The target is a transcriptional regulator from Gemmiger, possibly just one domain of it.

Target sequence: MEAQIFNQRYHSYAEIQNVPDRMRWCRYHMGLMQKEVAALVGISEGVYMGLEKARNEYYEKDVVDKLAALFHIPVQDLLDEYNAFMYNDPAKKIREYRMSLGLGTERFARKIGTSDTCVRSWENNTKLISRKSWERCFKGKIK

Starting nanobody (numbered sequentially, not by an antibody scheme): EVQLVESGGGLVQAGGSLRLSCVASGITFSEYLTAWYRQPPGNERDWVATIVDENTADADSVKGRFTVSRDNAKNTLYLQMNSLEPEDTATYYCWDRVNKIWGQGTLVTVSS

Computed backbone of the complex, before any changes:
């Protein structure tokens, strides 16, 4: 019943514009319970439920890769804009953007409204940039 | 008509093993949607194990003891059950979710 009601919202997979609905569509068409998907990709049911409800800010690459393989879809279909940024070496993206501007980390930090320590930690992978910081500093500025 | 037929059940001593088979006729098993369930006496059906492509998952109650596999050429789903316990006593069913079809079941009785 829930799957039937959900599937009436979309005529095809291609219409779906958000990651949670793509996950639900794939799971419903495969006839899987959330606990089955979670077990198949090696995460807890609670973690998977959180992904379907958009509660998780960051998707670990390994989890995304396994879900994409399970659902037989491109990895990109499971990545919103922030998680697409995080999936493909965010440290490198930040460093390359800074270097394209010809700036050292201190001047770059001032330009984007953060600290030199944050920029250094992002570029050397000691701290992952949060969604809030990414939205403030990089959204719409890096492809 | 479409049918799923389970076999391989029987009486076995605790600690023993059994291999169940489920053969489909009138349909080809979906790669995504084949699973084993069981119904203990007087209880509801519980999920046991699922296979999708080459990946498998099993319920915590049977973790590490049961292995699901599939032979697509023979249109057959298998459940290898090891280290059986009296709590595993149940009628075992295979399930195809796309066609929404249950088999008739095969009884497994595990004696202490």
């Amino acid at each position: 019943m829930e799957a039937q009601i959900f599937n009436q919202r979309y005529h095809s997979y291609a219409e779906i514009q958000n990651v949670p609905d793509r996950m639900r569509w794939c799971r419903y068409h495969m006839g899987l319970m959330q606990k089955e998907v979670a077990a198949l990709v090696g995460i807890s049911e609670g973690v998977y439920m959180g992904l379907e409800k958009a509660r998780n800010e960051y998707y670990e690459k390994d989890v995304v890769d396994k879900l994409a393989a399970l659902f037989h879809i491109p990895v990109q279909d499971l990545l919103d804009e922030y998680n697409a940024f995080m999936y493909n070496d965010p440290a490198k993206k930040i460093r390359e953007y800074r270097m394209s501007l010809g700036l050292g980390t201190e001047r770059f930090a001032r330009k984007i409204g953060t600290s030199d320590t944050c920029v250094r930690s992002w570029e050397n992978n000691t701290k992952l940039i949060s969604r809030k910081s990414w939205e403030r500093c990089f959204k719409g500025k890096i492809k | 008509e479409v049918q799923l037929v389970e076999s391989g059940g029987g009486l076995v001593q605790a600690g023993g093993s059994l291999r169940l088979s489920c053969v489909a006729s009138g349909i080809t098993f979906s790669e995504y949607l084949t699973a084993w369930y069981r119904q203990p006496p007087g209880n509801e059906r519980d999920w046991v194990a699922t296979i999708v492509d080459e990946n498998t998952a099993d319920a915590d109650s049977v973790k590490g003891r049961f292995t699901v596999s599939r032979d697509n050429a023979k249109n057959t789903l298998y459940l290898q059950m090891n280290s059986l316990e009296p709590e595993d006593t149940a009628t075992y069913y295979c399930w195809d979710r796309v066609n929404k079809i249950w088999g008739q079941g095969t009884l497994v009785t595990v004696s202490s």

All structures and binding effects here are computed predictions that only experiments could confirm.

## Variant 1

Q: Binder R97, in CDR3, forms a salt bridge with target E36 and rests on target G31, hydrogen-bonding to its backbone. Does binding survive R to Y at position 97 intact?

A: No, predicted binding weakens, and no reliable pose emerges. Tyrosine lacks a positive charge, so losing the salt bridge is a likely cause.

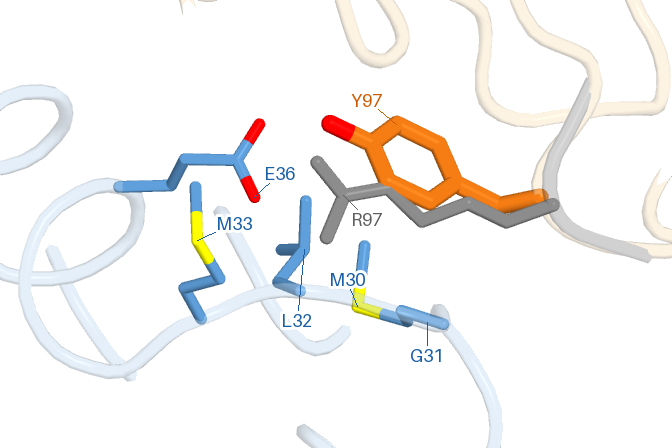
R to Y at position 97, overlaid on the earlier pose near target G31 and E36, with the old side chain gray, the new one orange and target residues blue. Dashes in these pictures mark polar contacts in a single prediction; the text follows the consensus of the predictions, so the two can differ.

## Variant 2

Q: Binder L33, in CDR1, lies against target M30, while R97 pairs with target E36. Do L to M at position 33 and R to F at position 97 make a weaker binder?

A: Yes, a weaker one is predicted, with an uncertain pose. The missing charge may again matter, though methionine's effect cannot be separated out.

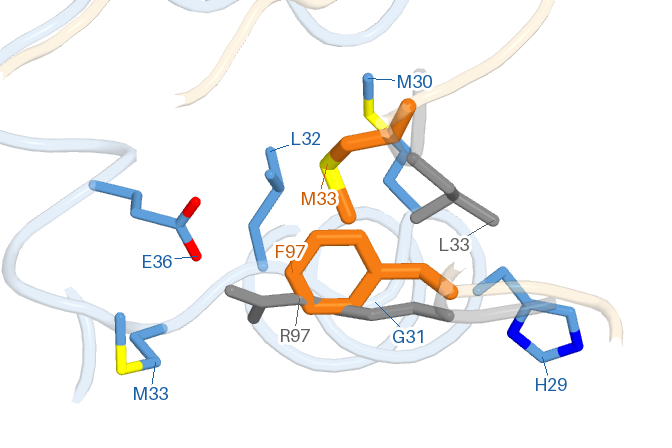
L to M at position 33 and R to F at position 97, overlaid on the earlier pose near target M30, G31 and E36.

## Variant 3

Q: Binder V52, in CDR2, touches target L40 and L70, both on helices. How does V to Y at position 52 look for binding?

A: Poor; modelled binding deteriorates, and the nanobody cannot be placed reliably. Tyrosine's hydroxyl may be ill suited to this hydrophobic patch.

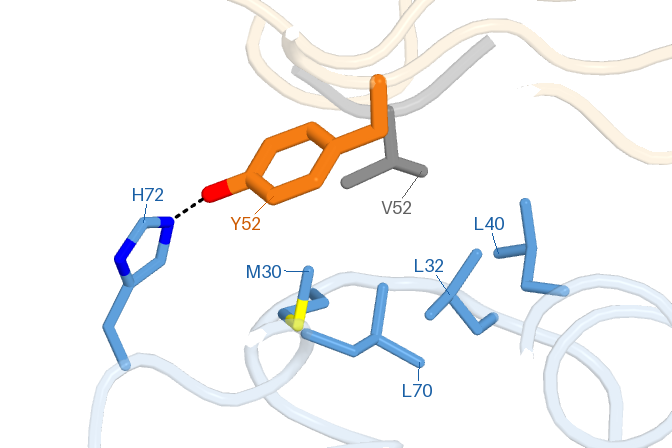
V to Y at position 52, with target L40 and L70.

## Variant 4

Q: Binder D53 hydrogen-bonds to target H72, and R97 engages target G31 and E36. Is binding preserved with D to E at position 53 and R to Y at position 97?

A: No, it is predicted to fall, with no dependable pose. Y97 is already unfavorable alone, so this says little about E53.

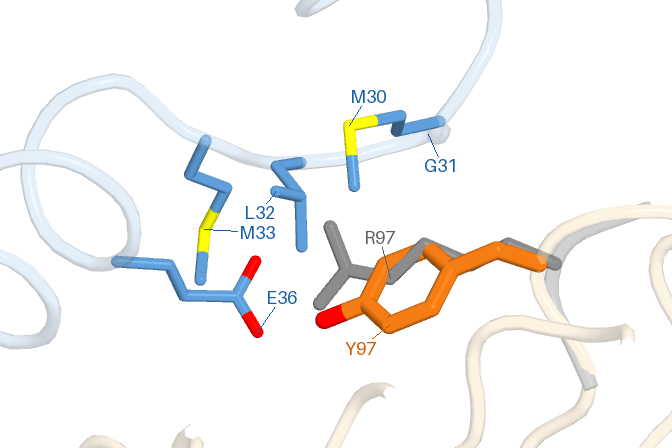
R to Y at position 97, overlaid on the earlier pose beside target G31 and E36.

## Variant 5

Q: In CDR2, binder D53 bonds to target H72, while T56 only grazes target L40. Does binding survive D to R at position 53 and T to F at position 56?

A: Yes, and predicted binding improves, making this the working design. R53 hydrogen-bonds to the backbone of target L70, while F56 still only grazes L40. Arginine's reach toward a backbone carbonyl may help, but neither swap can be credited alone.

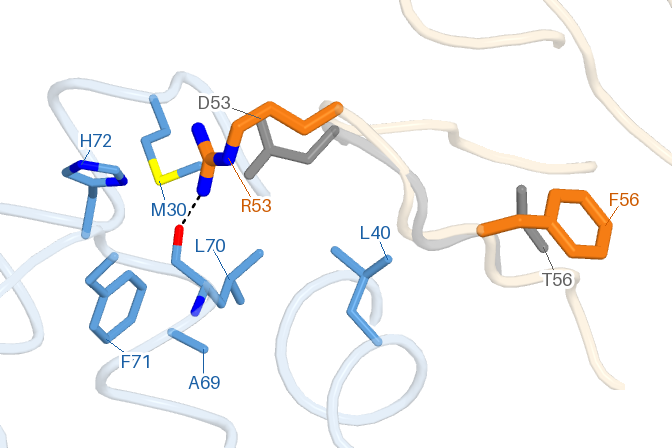
D to R at position 53 and T to F at position 56, with target L40, L70 and H72.

## Variant 6

Q: Binder F56 makes only glancing contact with target L40. Can you tell whether F to V at position 56 makes a weaker binder?

A: Yes, it is predicted to be weaker, and its pose is unsettled. Phenylalanine seems to contribute something that its slight contact does not explain.

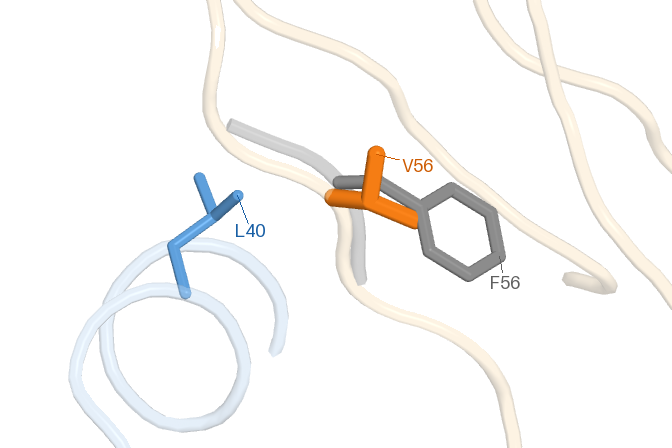
F to V at position 56, beside target L40.

## Variant 7

Q: Binder V52 now rests on target L70, and R53 bonds to that residue's backbone. How do V to I at position 52 and R to F at position 53 look?

A: Poor; computed binding deteriorates. I52 touches target L40 and L70, and F53 meets target H72, but the backbone bond disappears and binder T50 stops packing against target E36. These losses may outweigh the added contacts.

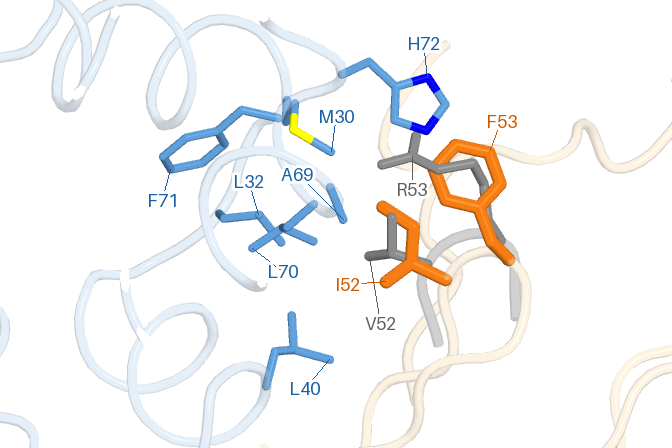
V to I at position 52 and R to F at position 53, with target L40, L70 and H72.

## Variant 8

Q: Binder T50 touches and hydrogen-bonds to target E36, and A57 sits against target A39 and L40. Is binding preserved with T to S at position 50 and A to L at position 57?

A: No, predicted binding is greatly reduced, without a trustworthy pose. Leucine may crowd the target helix, and serine lacks threonine's methyl group; either could matter.

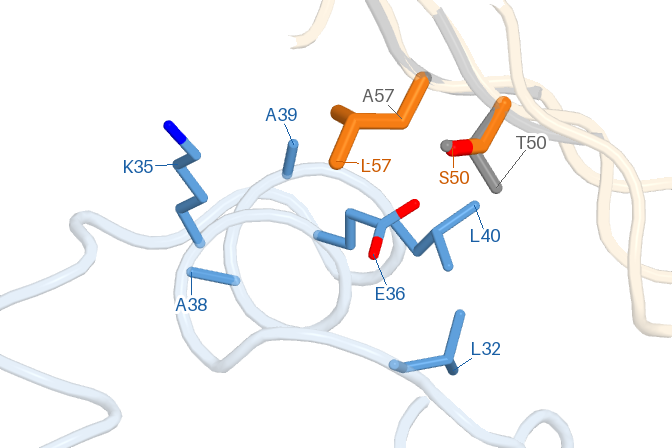
T to S at position 50 and A to L at position 57, overlaid on the earlier pose near target E36, A39 and L40.

## Variant 9

Q: Binder A57 contacts target A39 and L40, while R97 engages target G31, L32 and E36. Does binding survive A to S at position 57 and R to K at position 97 intact?

A: No, modelled binding weakens sharply, and the placement is uncertain. Lysine keeps the charge, so a polar serine against a nonpolar surface is the likelier cause, though neither swap is isolated.

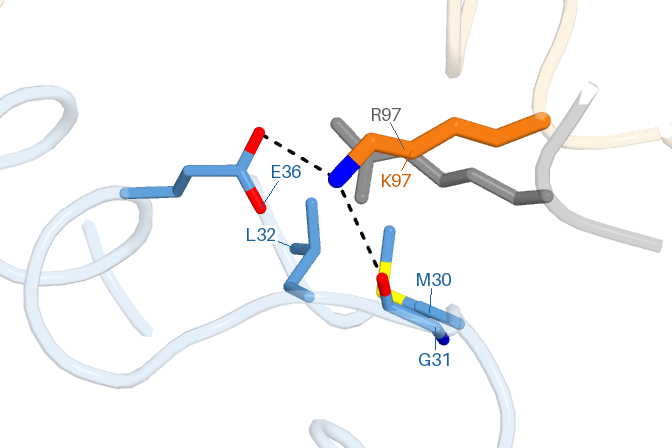
R to K at position 97, with target G31, L32 and E36.

## Variant 10

Q: Binder T50 hydrogen-bonds to target E36, and R53 to the backbone of target L70. Do T to I at position 50 and R to N at position 53 make a weaker binder?

A: Yes, a far weaker one is predicted, with no reliable pose. Isoleucine's side chain cannot hydrogen-bond, and asparagine may be too short to replace arginine.

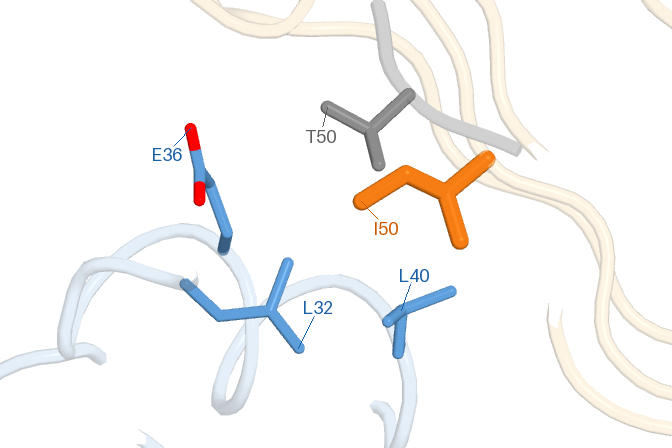
T to I at position 50, with target L32, E36 and L40.

## Variant 11

Q: Binder T50 and A57 face one target helix, touching its E36, A39 and L40. How do T to H at position 50 and A to V at position 57 look?

A: Very poor; predicted binding drops steeply, and the pose is unresolved. Both side chains grow, which suggests there is little spare room along this helix.

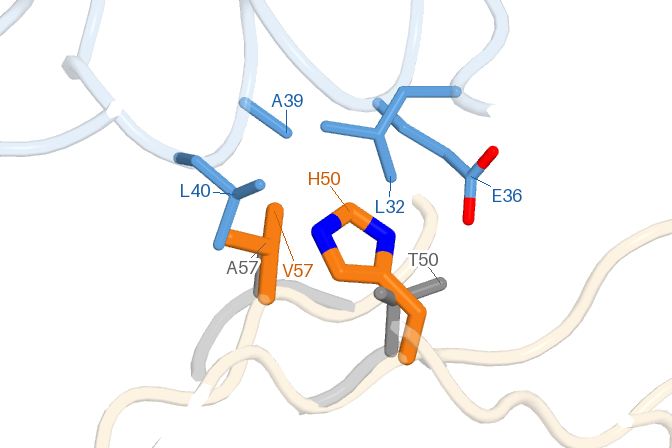
T to H at position 50 and A to V at position 57, overlaid on the earlier pose near target E36, A39 and L40.

## Variant 12

Q: Binder R53 bonds to the backbone of target L70, and F56 brushes target L40. Is binding preserved with R to F at position 53 and F to Y at position 56?

A: No, computed binding is reduced. F53 leans on target H72, Y56 hardly reaches target L40, and binder T50 loses its packing against target E36. The resemblance to variant 7 points toward F53 without proving it responsible.

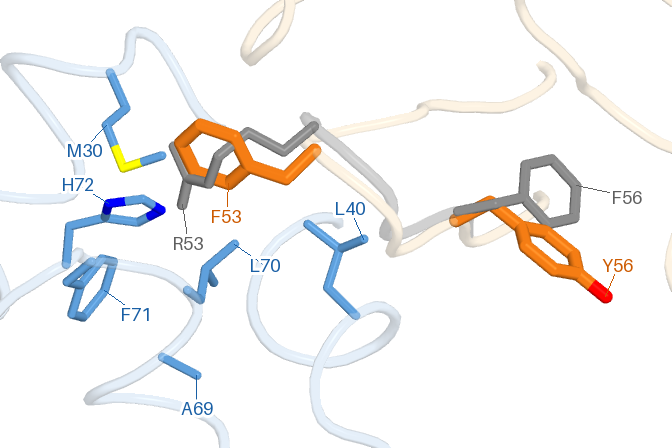
R to F at position 53 and F to Y at position 56, with target L40, L70 and H72.

## Variant 13

Q: Binder V52 sits against target L70. Does binding survive V to W at position 52 intact?

A: Yes, and predicted binding improves, so W52 joins the working design. It spans target L40, K66, A69 and L70, and the pose shifts. Binder L33 gains contact with target L32 and L70, and binder N55 hydrogen-bonds to the backbone of target L40. In exchange, the binder loses R53's backbone bond, T50's packing against target E36 and A57's contact with target A39.

The broad indole ring probably covers this hydrophobic patch better. Since tyrosine fares worse in the starting design, aromatic bulk alone seems insufficient.

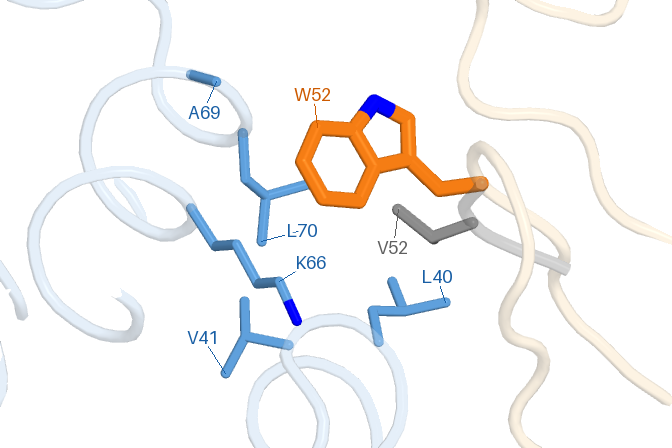
V to W at position 52, with the old binder overlaid on the new pose near target L40, K66, A69 and L70.

## Variant 14

Q: Binder T50 still hydrogen-bonds to target E36. Can you tell whether T to R at position 50 makes a weaker binder?

A: Yes, it is predicted to be much weaker, with no dependable pose. Arginine's charge complements glutamate, but it is probably too large for a site that suits threonine.

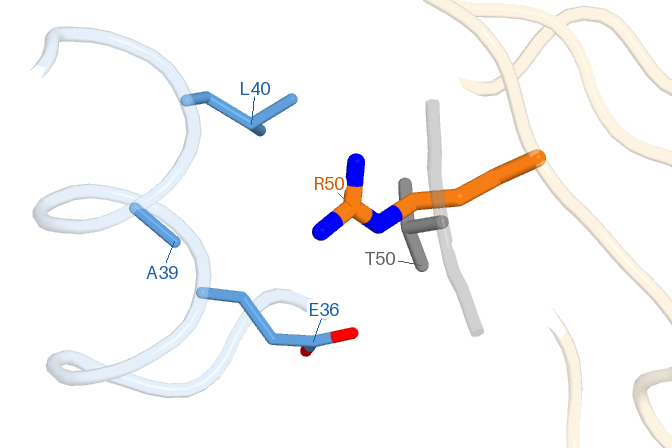
T to R at position 50, with target E36, A39 and L40.

## Variant 15

Q: Binder R97 engages target G31, L32 and E36, while its neighbor V98 has no consistent target contact. How do R to K at position 97 and V to Y at position 98 look?

A: Promising: modelled binding improves, and both swaps enter the working design. K97 keeps arginine's contacts, including the salt bridge. Y98 lies against target M30 and H72 and hydrogen-bonds to the backbone of target L70. Binder T50 regains its packing against target E36, and binder K100 bonds to the backbone of target H29. Tyrosine's new contacts are a plausible explanation, but the swaps are not tested separately.

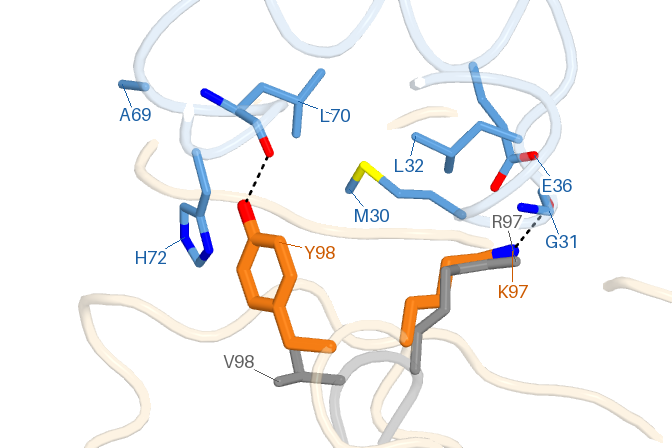
R to K at position 97 and V to Y at position 98, with target M30, E36, L70 and H72.

## Variant 16

Q: Binder F29, in CDR1, makes no lasting contact with the target. Is binding preserved with F to L at position 29?

A: Yes, predicted binding is essentially preserved, probably because leucine also stays off the interface. The working design keeps F29.

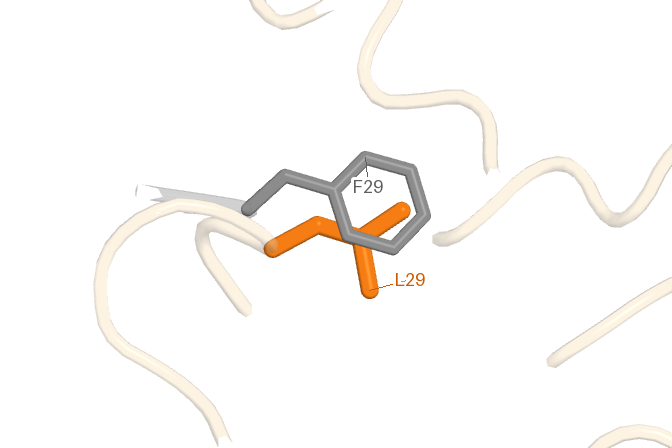
F to L at position 29, with no target residue near enough to draw.

## What the predictions favor

The best design is variant 15, which carries W52, R53, F56, K97 and Y98. It is predicted to bind far better than the start, although confidence in its modelled interface is only moderate.

Final sequence: EVQLVESGGGLVQAGGSLRLSCVASGITFSEYLTAWYRQPPGNERDWVATIWRENFADADSVKGRFTVSRDNAKNTLYLQMNSLEPEDTATYYCWDKYNKIWGQGTLVTVSS

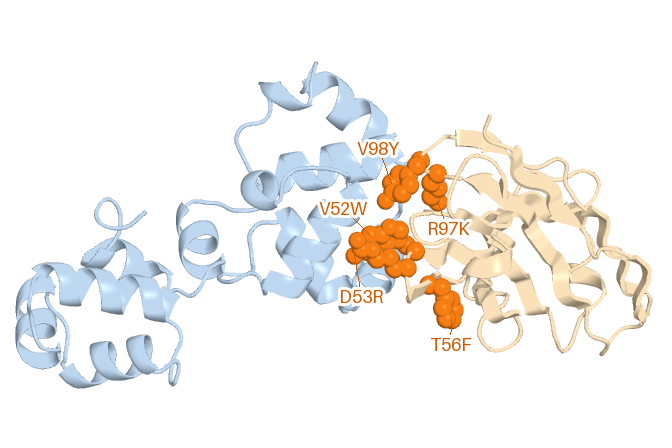
The final complex, with the target pale blue, the binder pale orange and side chains that differ from the start as orange spheres.

The predictions favor polar partners around target E36: a positive side chain at binder position 97, a compact threonine at 50, and framework W47, which also lies against target M33 and K35. Binder D60 adds a salt bridge with target K35.

They also favor covering the target's hydrophobic surface around M30, L32, L40 and L70. The binder does this with tryptophan at 52, leucine at 33 and tyrosine at 98, while its N55, Y98 and K100 hydrogen-bond to the target backbone. Binder R53 and F56 help as a pair, though neither is a main contact in the final pose.

The predictions argue against uncharged aromatics at binder position 97, tyrosine at 52, valine at 56 and probably phenylalanine at 53. Above all, they favor keeping binder T50 and A57 as they are: every variant that alters either fares far worse, although only arginine at 50 is tested alone.